The target is the competence protein TfoX from Bacteroidota, or possibly one domain of it. Its binding site is a mostly helical surface where nonpolar side chains lie among polar and charged ones.

Target sequence: MNQLDESGFIALTRMPNIGITLAEHLHEAGIKNPEEFRSIGSEKAFLRIQALMPDACLSQLYALEGAIQGIRWHSLDHGRKEELRFFYNQLNPSSL

Starting nanobody: EVQLVESGGGLVQAGGSLRLSCVASGIIIDDHVMAWYRQPPGNERDWVATIVGDVTGYADSVKGRFTVSRDNAKNTLYLQMNSLEPEDTATYYCWDYEERIWGQGTLVTVSS

Numbering is sequential along each chain rather than by an antibody scheme. Initially, the nanobody's binding loops (CDRs) cover target L47, R48, A51, L52, Q90 and P93, and its framework meets target P54 and P93. Nothing here is measured: all structures and effects on binding are computed. Each round mutates the parent sequence, meaning the best nanobody so far.

Round 1. In CDR3, R100 rests against target Q90. Is R100Y harmful or helpful?

Prediction: Neither, apparently, so the parent sequence stays. Tyrosine also lies against target Q90, suggesting that either side chain can supply this contact.

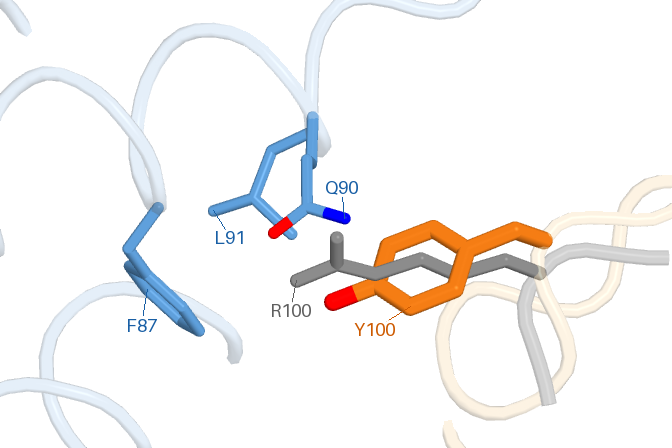
R100Y near target F87, Q90 and L91, with the old side chain gray, the new one orange and target residues blue. Dashes in these pictures mark polar contacts in a single prediction; a bond that most other predictions lack is treated as absent in the text.

Round 2. Y97 in CDR3 contacts target L47 and A51. What's the verdict on Y97M?

Prediction: Unfavorable, with weaker binding expected. The variant cannot be placed reliably and is dropped. Flexible methionine may cover this nonpolar patch less well than a broad ring.

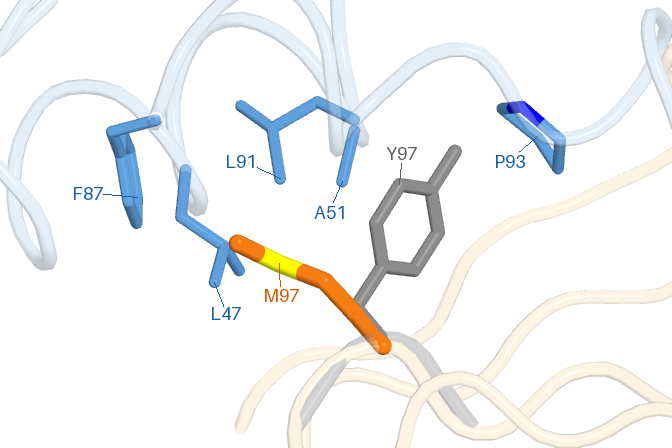
Y97M overlaid on the parent's pose, near target L47, A51 and L91.

Round 3. V33 in CDR1 touches target L47; in CDR2, V55 meets target L52 and G57 grazes it. True or false: V33F+V55I+G57E performs about as well as the parent sequence?

Prediction: False; modelled binding is far worse, with no dependable pose. Added bulk or charge could be responsible, but the mutations are not separated.

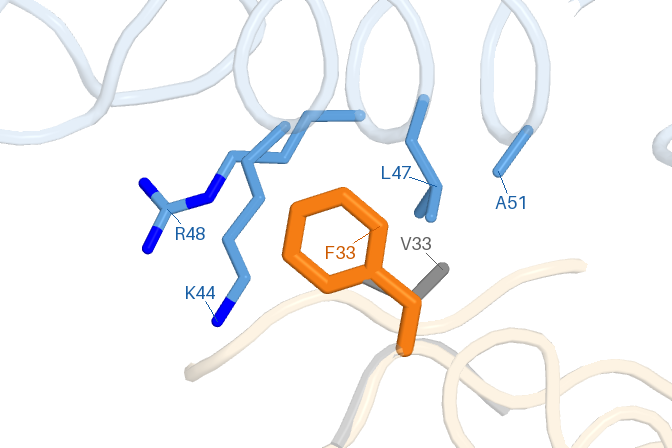
V33F overlaid on the parent's pose, near target L47, R48 and A51.

Round 4. In CDR2, V52 contacts target R48 and L52, and V55 contacts target L52. CDR3's Y97 covers target L47 and A51. Is V52I+V55I+Y97I a gain, loss or wash?

Prediction: A gain, and this becomes the parent sequence. The isoleucines keep those contacts, and I55 also reaches target A29. Slightly larger CDR2 side chains may fit more snugly, though this round alone cannot assign credit.

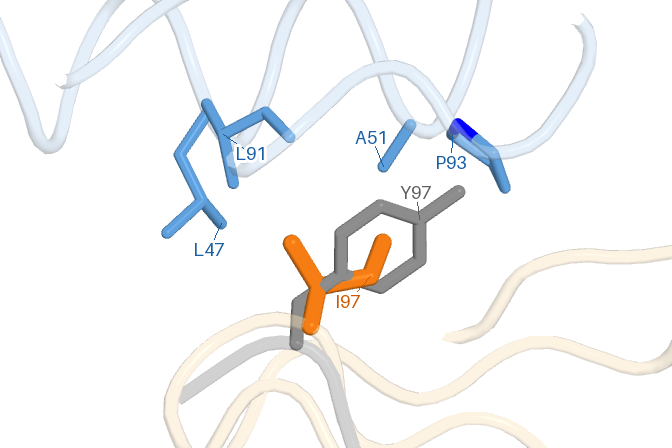
Y97I beside target L47, A51, L91 and P93.

Round 5. CDR3's I97 now sits against target L47 and A51. Does I97H hurt or help?

Prediction: It apparently hurts greatly. Histidine touches the same residues, but framework W102 loses contact with target L96. A polar imidazole probably suits this hydrophobic patch poorly.

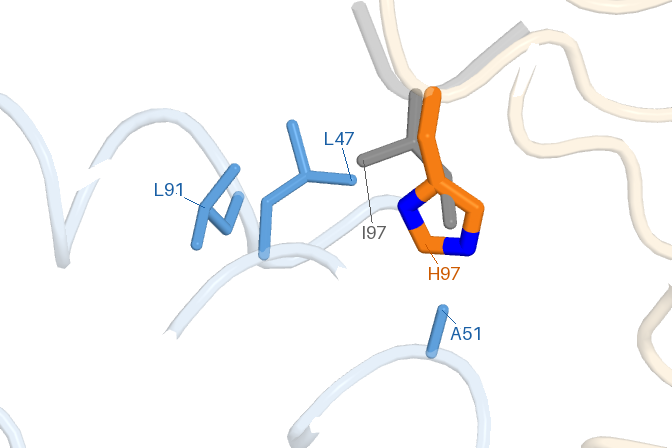
I97H beside target L47, A51 and L91.

Round 6. I52 in CDR2 leans on target R48 and L52. What's the verdict on the reversion I52V?

Prediction: Unfavorable, with much weaker computed binding. Valine keeps both partners, so isoleucine's extra carbon likely matters by filling the space between them more fully.

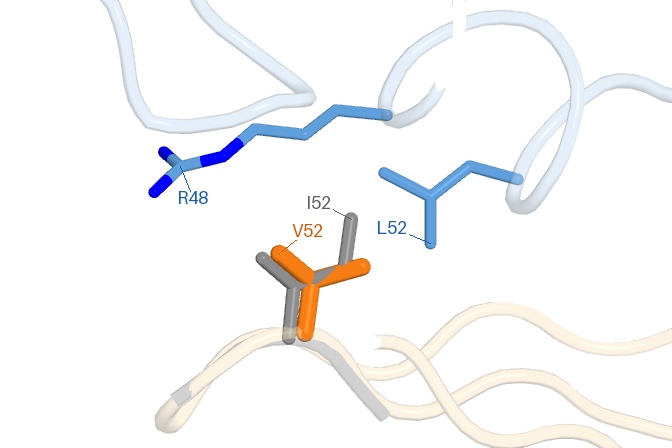
I52V beside target R48 and L52.

Round 7. In CDR2, I52 touches target R48 and L52, and I55 touches target A29 and L52. CDR3's E98 forms a salt bridge with target K44 and contacts target L47. True or false: I52A+I55M+E98L roughly matches the parent sequence?

Prediction: False; it fares far worse and has no reliable placement. Shrinking binder residue 52 is a plausible cause, given round 6, and removing the salt bridge's negative charge may contribute.

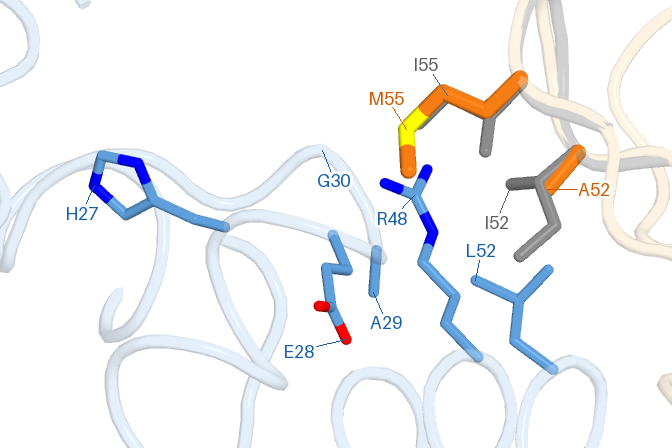
I55M and I52A overlaid on the parent's pose, near target A29, R48 and L52.

Round 8. T50 in CDR2 hydrogen-bonds to the backbone of target A51 and nestles against target A51 and L52. Quick check on T50S: gain, loss or wash?

Prediction: A wash, so threonine stays. Serine loses target L52 but keeps the hydrogen bond and contact with target A51, suggesting that the hydroxyl matters more than the methyl.

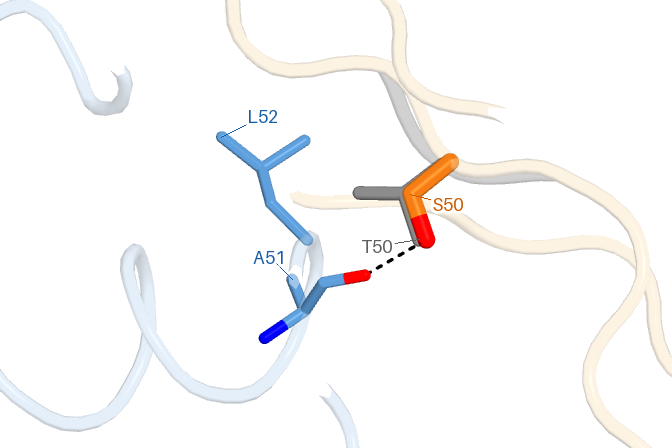
T50S beside target A51 and L52.

Round 9. CDR2's I55 contacts target A29 and L52; in CDR3, W95 brushes target P93 and R100 meets target Q90. Is I55Y+W95Y+R100K harmful or helpful?

Prediction: Very harmful, apparently, and no trustworthy pose emerges. Tyrosine might be too bulky at binder position 55, but either other mutation could be responsible.

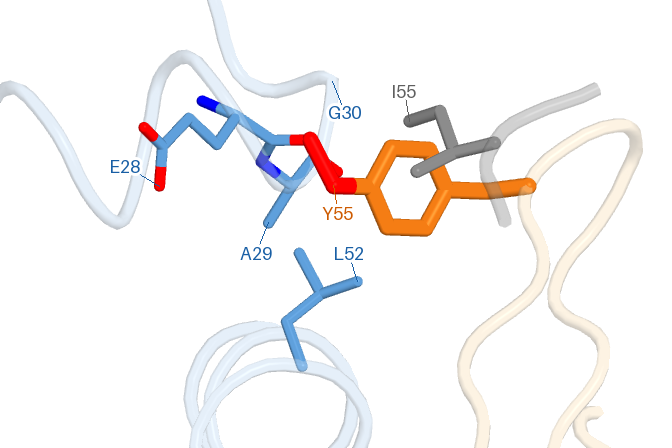
I55Y near target E28, A29, G30 and L52.

Round 10. E99 in CDR3 has no lasting contact with the target. What's the verdict on E99R?

Prediction: Favorable, with stronger binding expected, and R99 joins the parent sequence. Arginine makes no stable contact either, so contacts do not explain the gain. Longer-range electrostatics are one possibility.

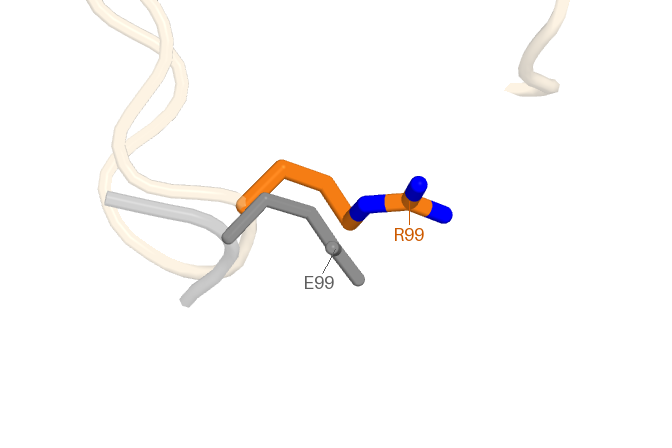
E99R, with no target residue close enough to draw.

Round 11. CDR3's I97 still contacts target L47 and A51. True or false: the reversion I97Y makes little difference?

Prediction: False; modelled binding improves, and Y97 is carried forward. Tyrosine keeps both contacts, while binder R100 gains a hydrogen bond to the backbone of target Q90. The broad ring probably fits better, implying that round 4 succeeds despite Y97I.

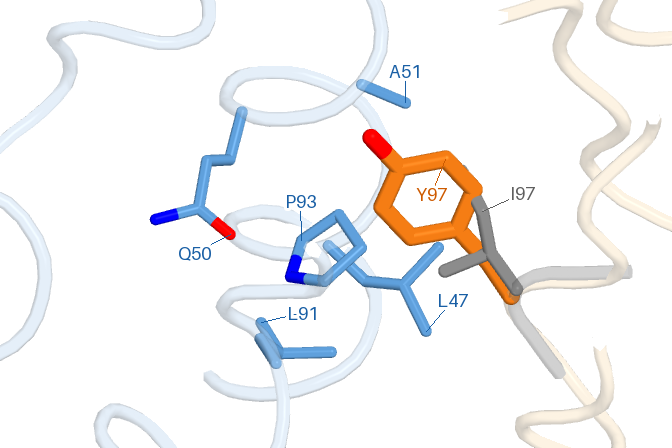
I97Y among target L47, Q50, A51, L91 and P93.

Round 12. T56 in CDR2 only skims target L52. Is T56I a gain, loss or wash?

Prediction: A large loss. Isoleucine finds no consistent partner, and the nanobody shifts. Framework Y37, R45 and W47 gain contacts with target L91, P93 and A51, respectively. However, binder V33 leaves target L47, binder W47 leaves target L52, and binder T50 loses its hydrogen bond. Threonine may help hold CDR2 in position.

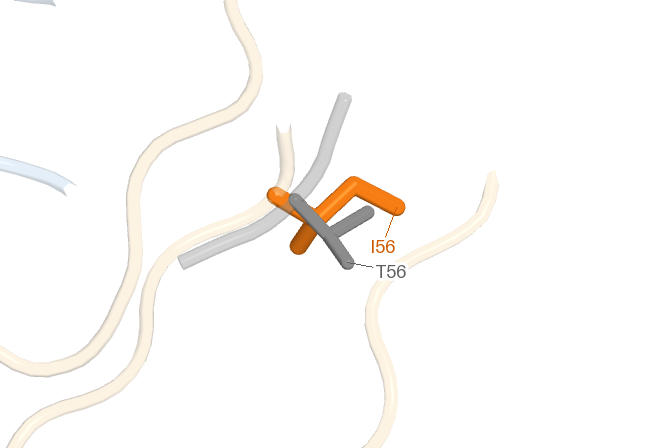
T56I with the parent overlaid on the new pose and no target residue close enough to draw.

Round 13. G57 in CDR2 makes only glancing contact with target L52. What's the verdict on G57T?

Prediction: Unfavorable, with far weaker computed binding and an uncertain pose. This position may need glycine's small size or backbone freedom, which would also fit the result with G57E in round 3.

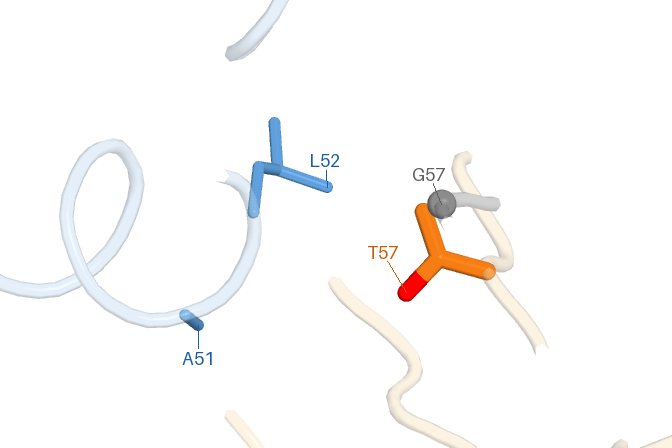
G57T near target A51 and L52.

Round 14. I28 and I29 in CDR1 lack persistent target contacts. CDR3's R100 lies against target Q90 and hydrogen-bonds to its backbone. True or false: I28L+I29D+R100Y is about equal to the parent sequence?

Prediction: False; it is expected to bind better and becomes the parent sequence. Y100 gives up the hydrogen bond but contacts target Q90 and L91, and binder D31 gains a salt bridge with target R48. Since R100Y alone is neutral in round 1, the CDR1 mutations may help by repositioning D31, although the parent differs and no mutation is isolated here.

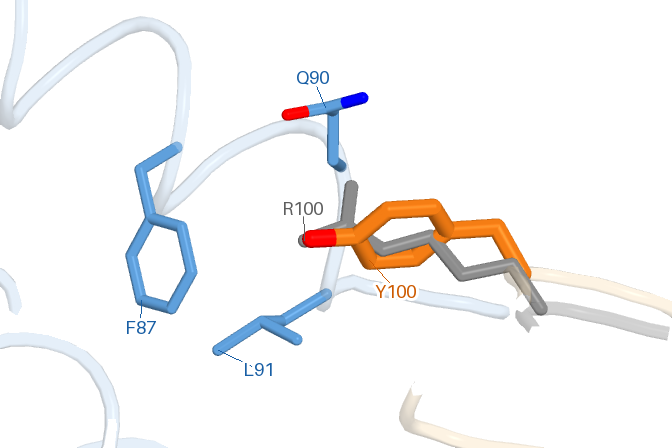
R100Y beside target F87, Q90 and L91.

Round 15. CDR2's I55 meets target A29 and L52; in CDR3, W95 rests on target P93, and Y97 on target L47 and A51. Is I55M+W95Y+Y97R a gain, loss or wash?

Prediction: A large loss, with no convincing pose. Placing charged arginine on the nonpolar patch is a likely contributor, though the other mutations may also cost something.

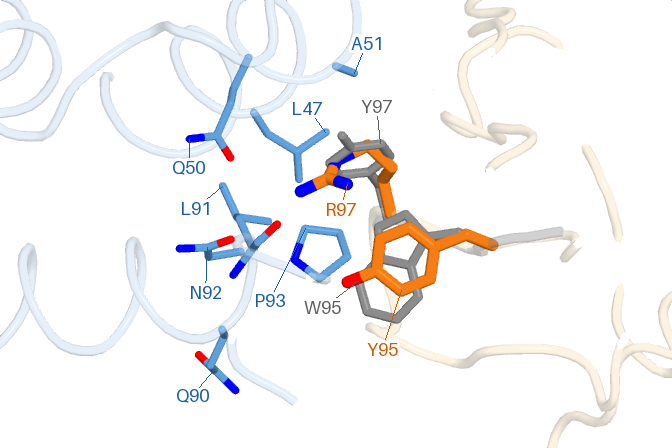
Y97R and W95Y overlaid on the parent's pose, near target L47, A51 and P93.

Round 16. CDR2's T50 contacts target A51 and L52, hydrogen-bonding to the former's backbone. In CDR3, W95 touches target P93 and E98 grazes target L47. Is T50I+W95T+E98L harmful or helpful?

Prediction: Very harmful, apparently, leaving the placement unresolved. Losing the T50 hydroxyl or the W95 ring could explain this, but neither loss is tested alone.

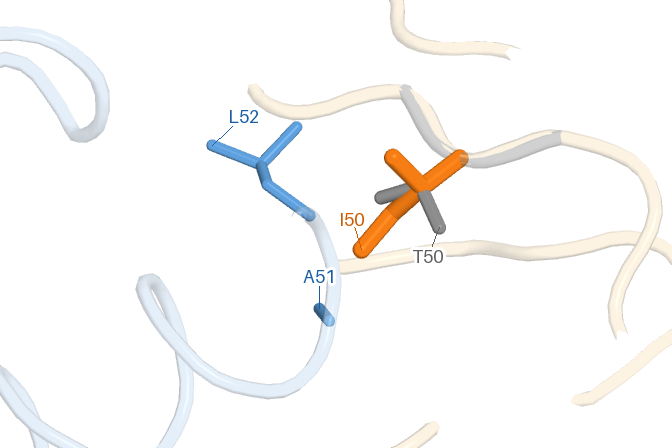
T50I overlaid on the parent's pose, beside target A51 and L52.

The best design comes from round 14 and carries I28L+I29D+V52I+V55I+E99R+R100Y. It has a confidently modelled interface and is predicted to bind far better than the starting nanobody.

Final sequence: EVQLVESGGGLVQAGGSLRLSCVASGILDDDHVMAWYRQPPGNERDWVATIIGDITGYADSVKGRFTVSRDNAKNTLYLQMNSLEPEDTATYYCWDYERYIWGQGTLVTVSS

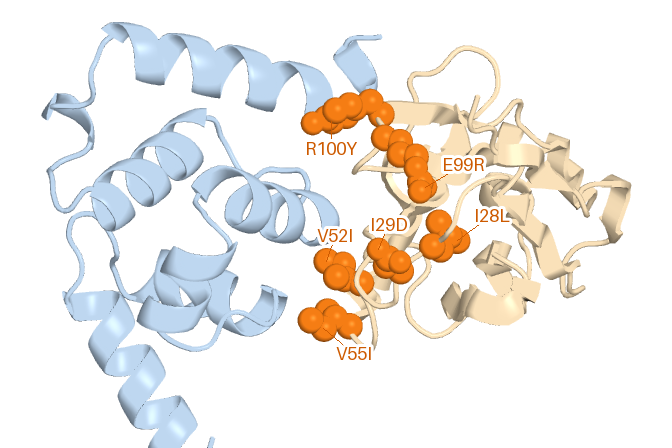
The final complex, with the target pale blue, the binder pale orange and side chains changed from the start as orange spheres.

For this target, the predictions favor closely fitted hydrophobic contacts with a few polar anchors. The clearest preferences are isoleucine at binder position 52, against target R48 and L52, and tyrosine at 97, over target L47 and A51. Binder position 50 accepts threonine or serine, both offering a hydroxyl to the backbone of target A51. Arginine is favored over glutamate at 99, without a steady contact.

Other features belong to the favored interface but lack individual proof of benefit: binder I55 on target A29 and L52, binder Y100 on target Q90 and L91, binder D31 paired with target R48, and the binder's aromatic Y37, W95 and W102 around target P93. The predictions argue against shrinking binder residue 52, putting methionine or histidine at 97, and introducing T56I or G57T, even though those last two positions hardly touch the target.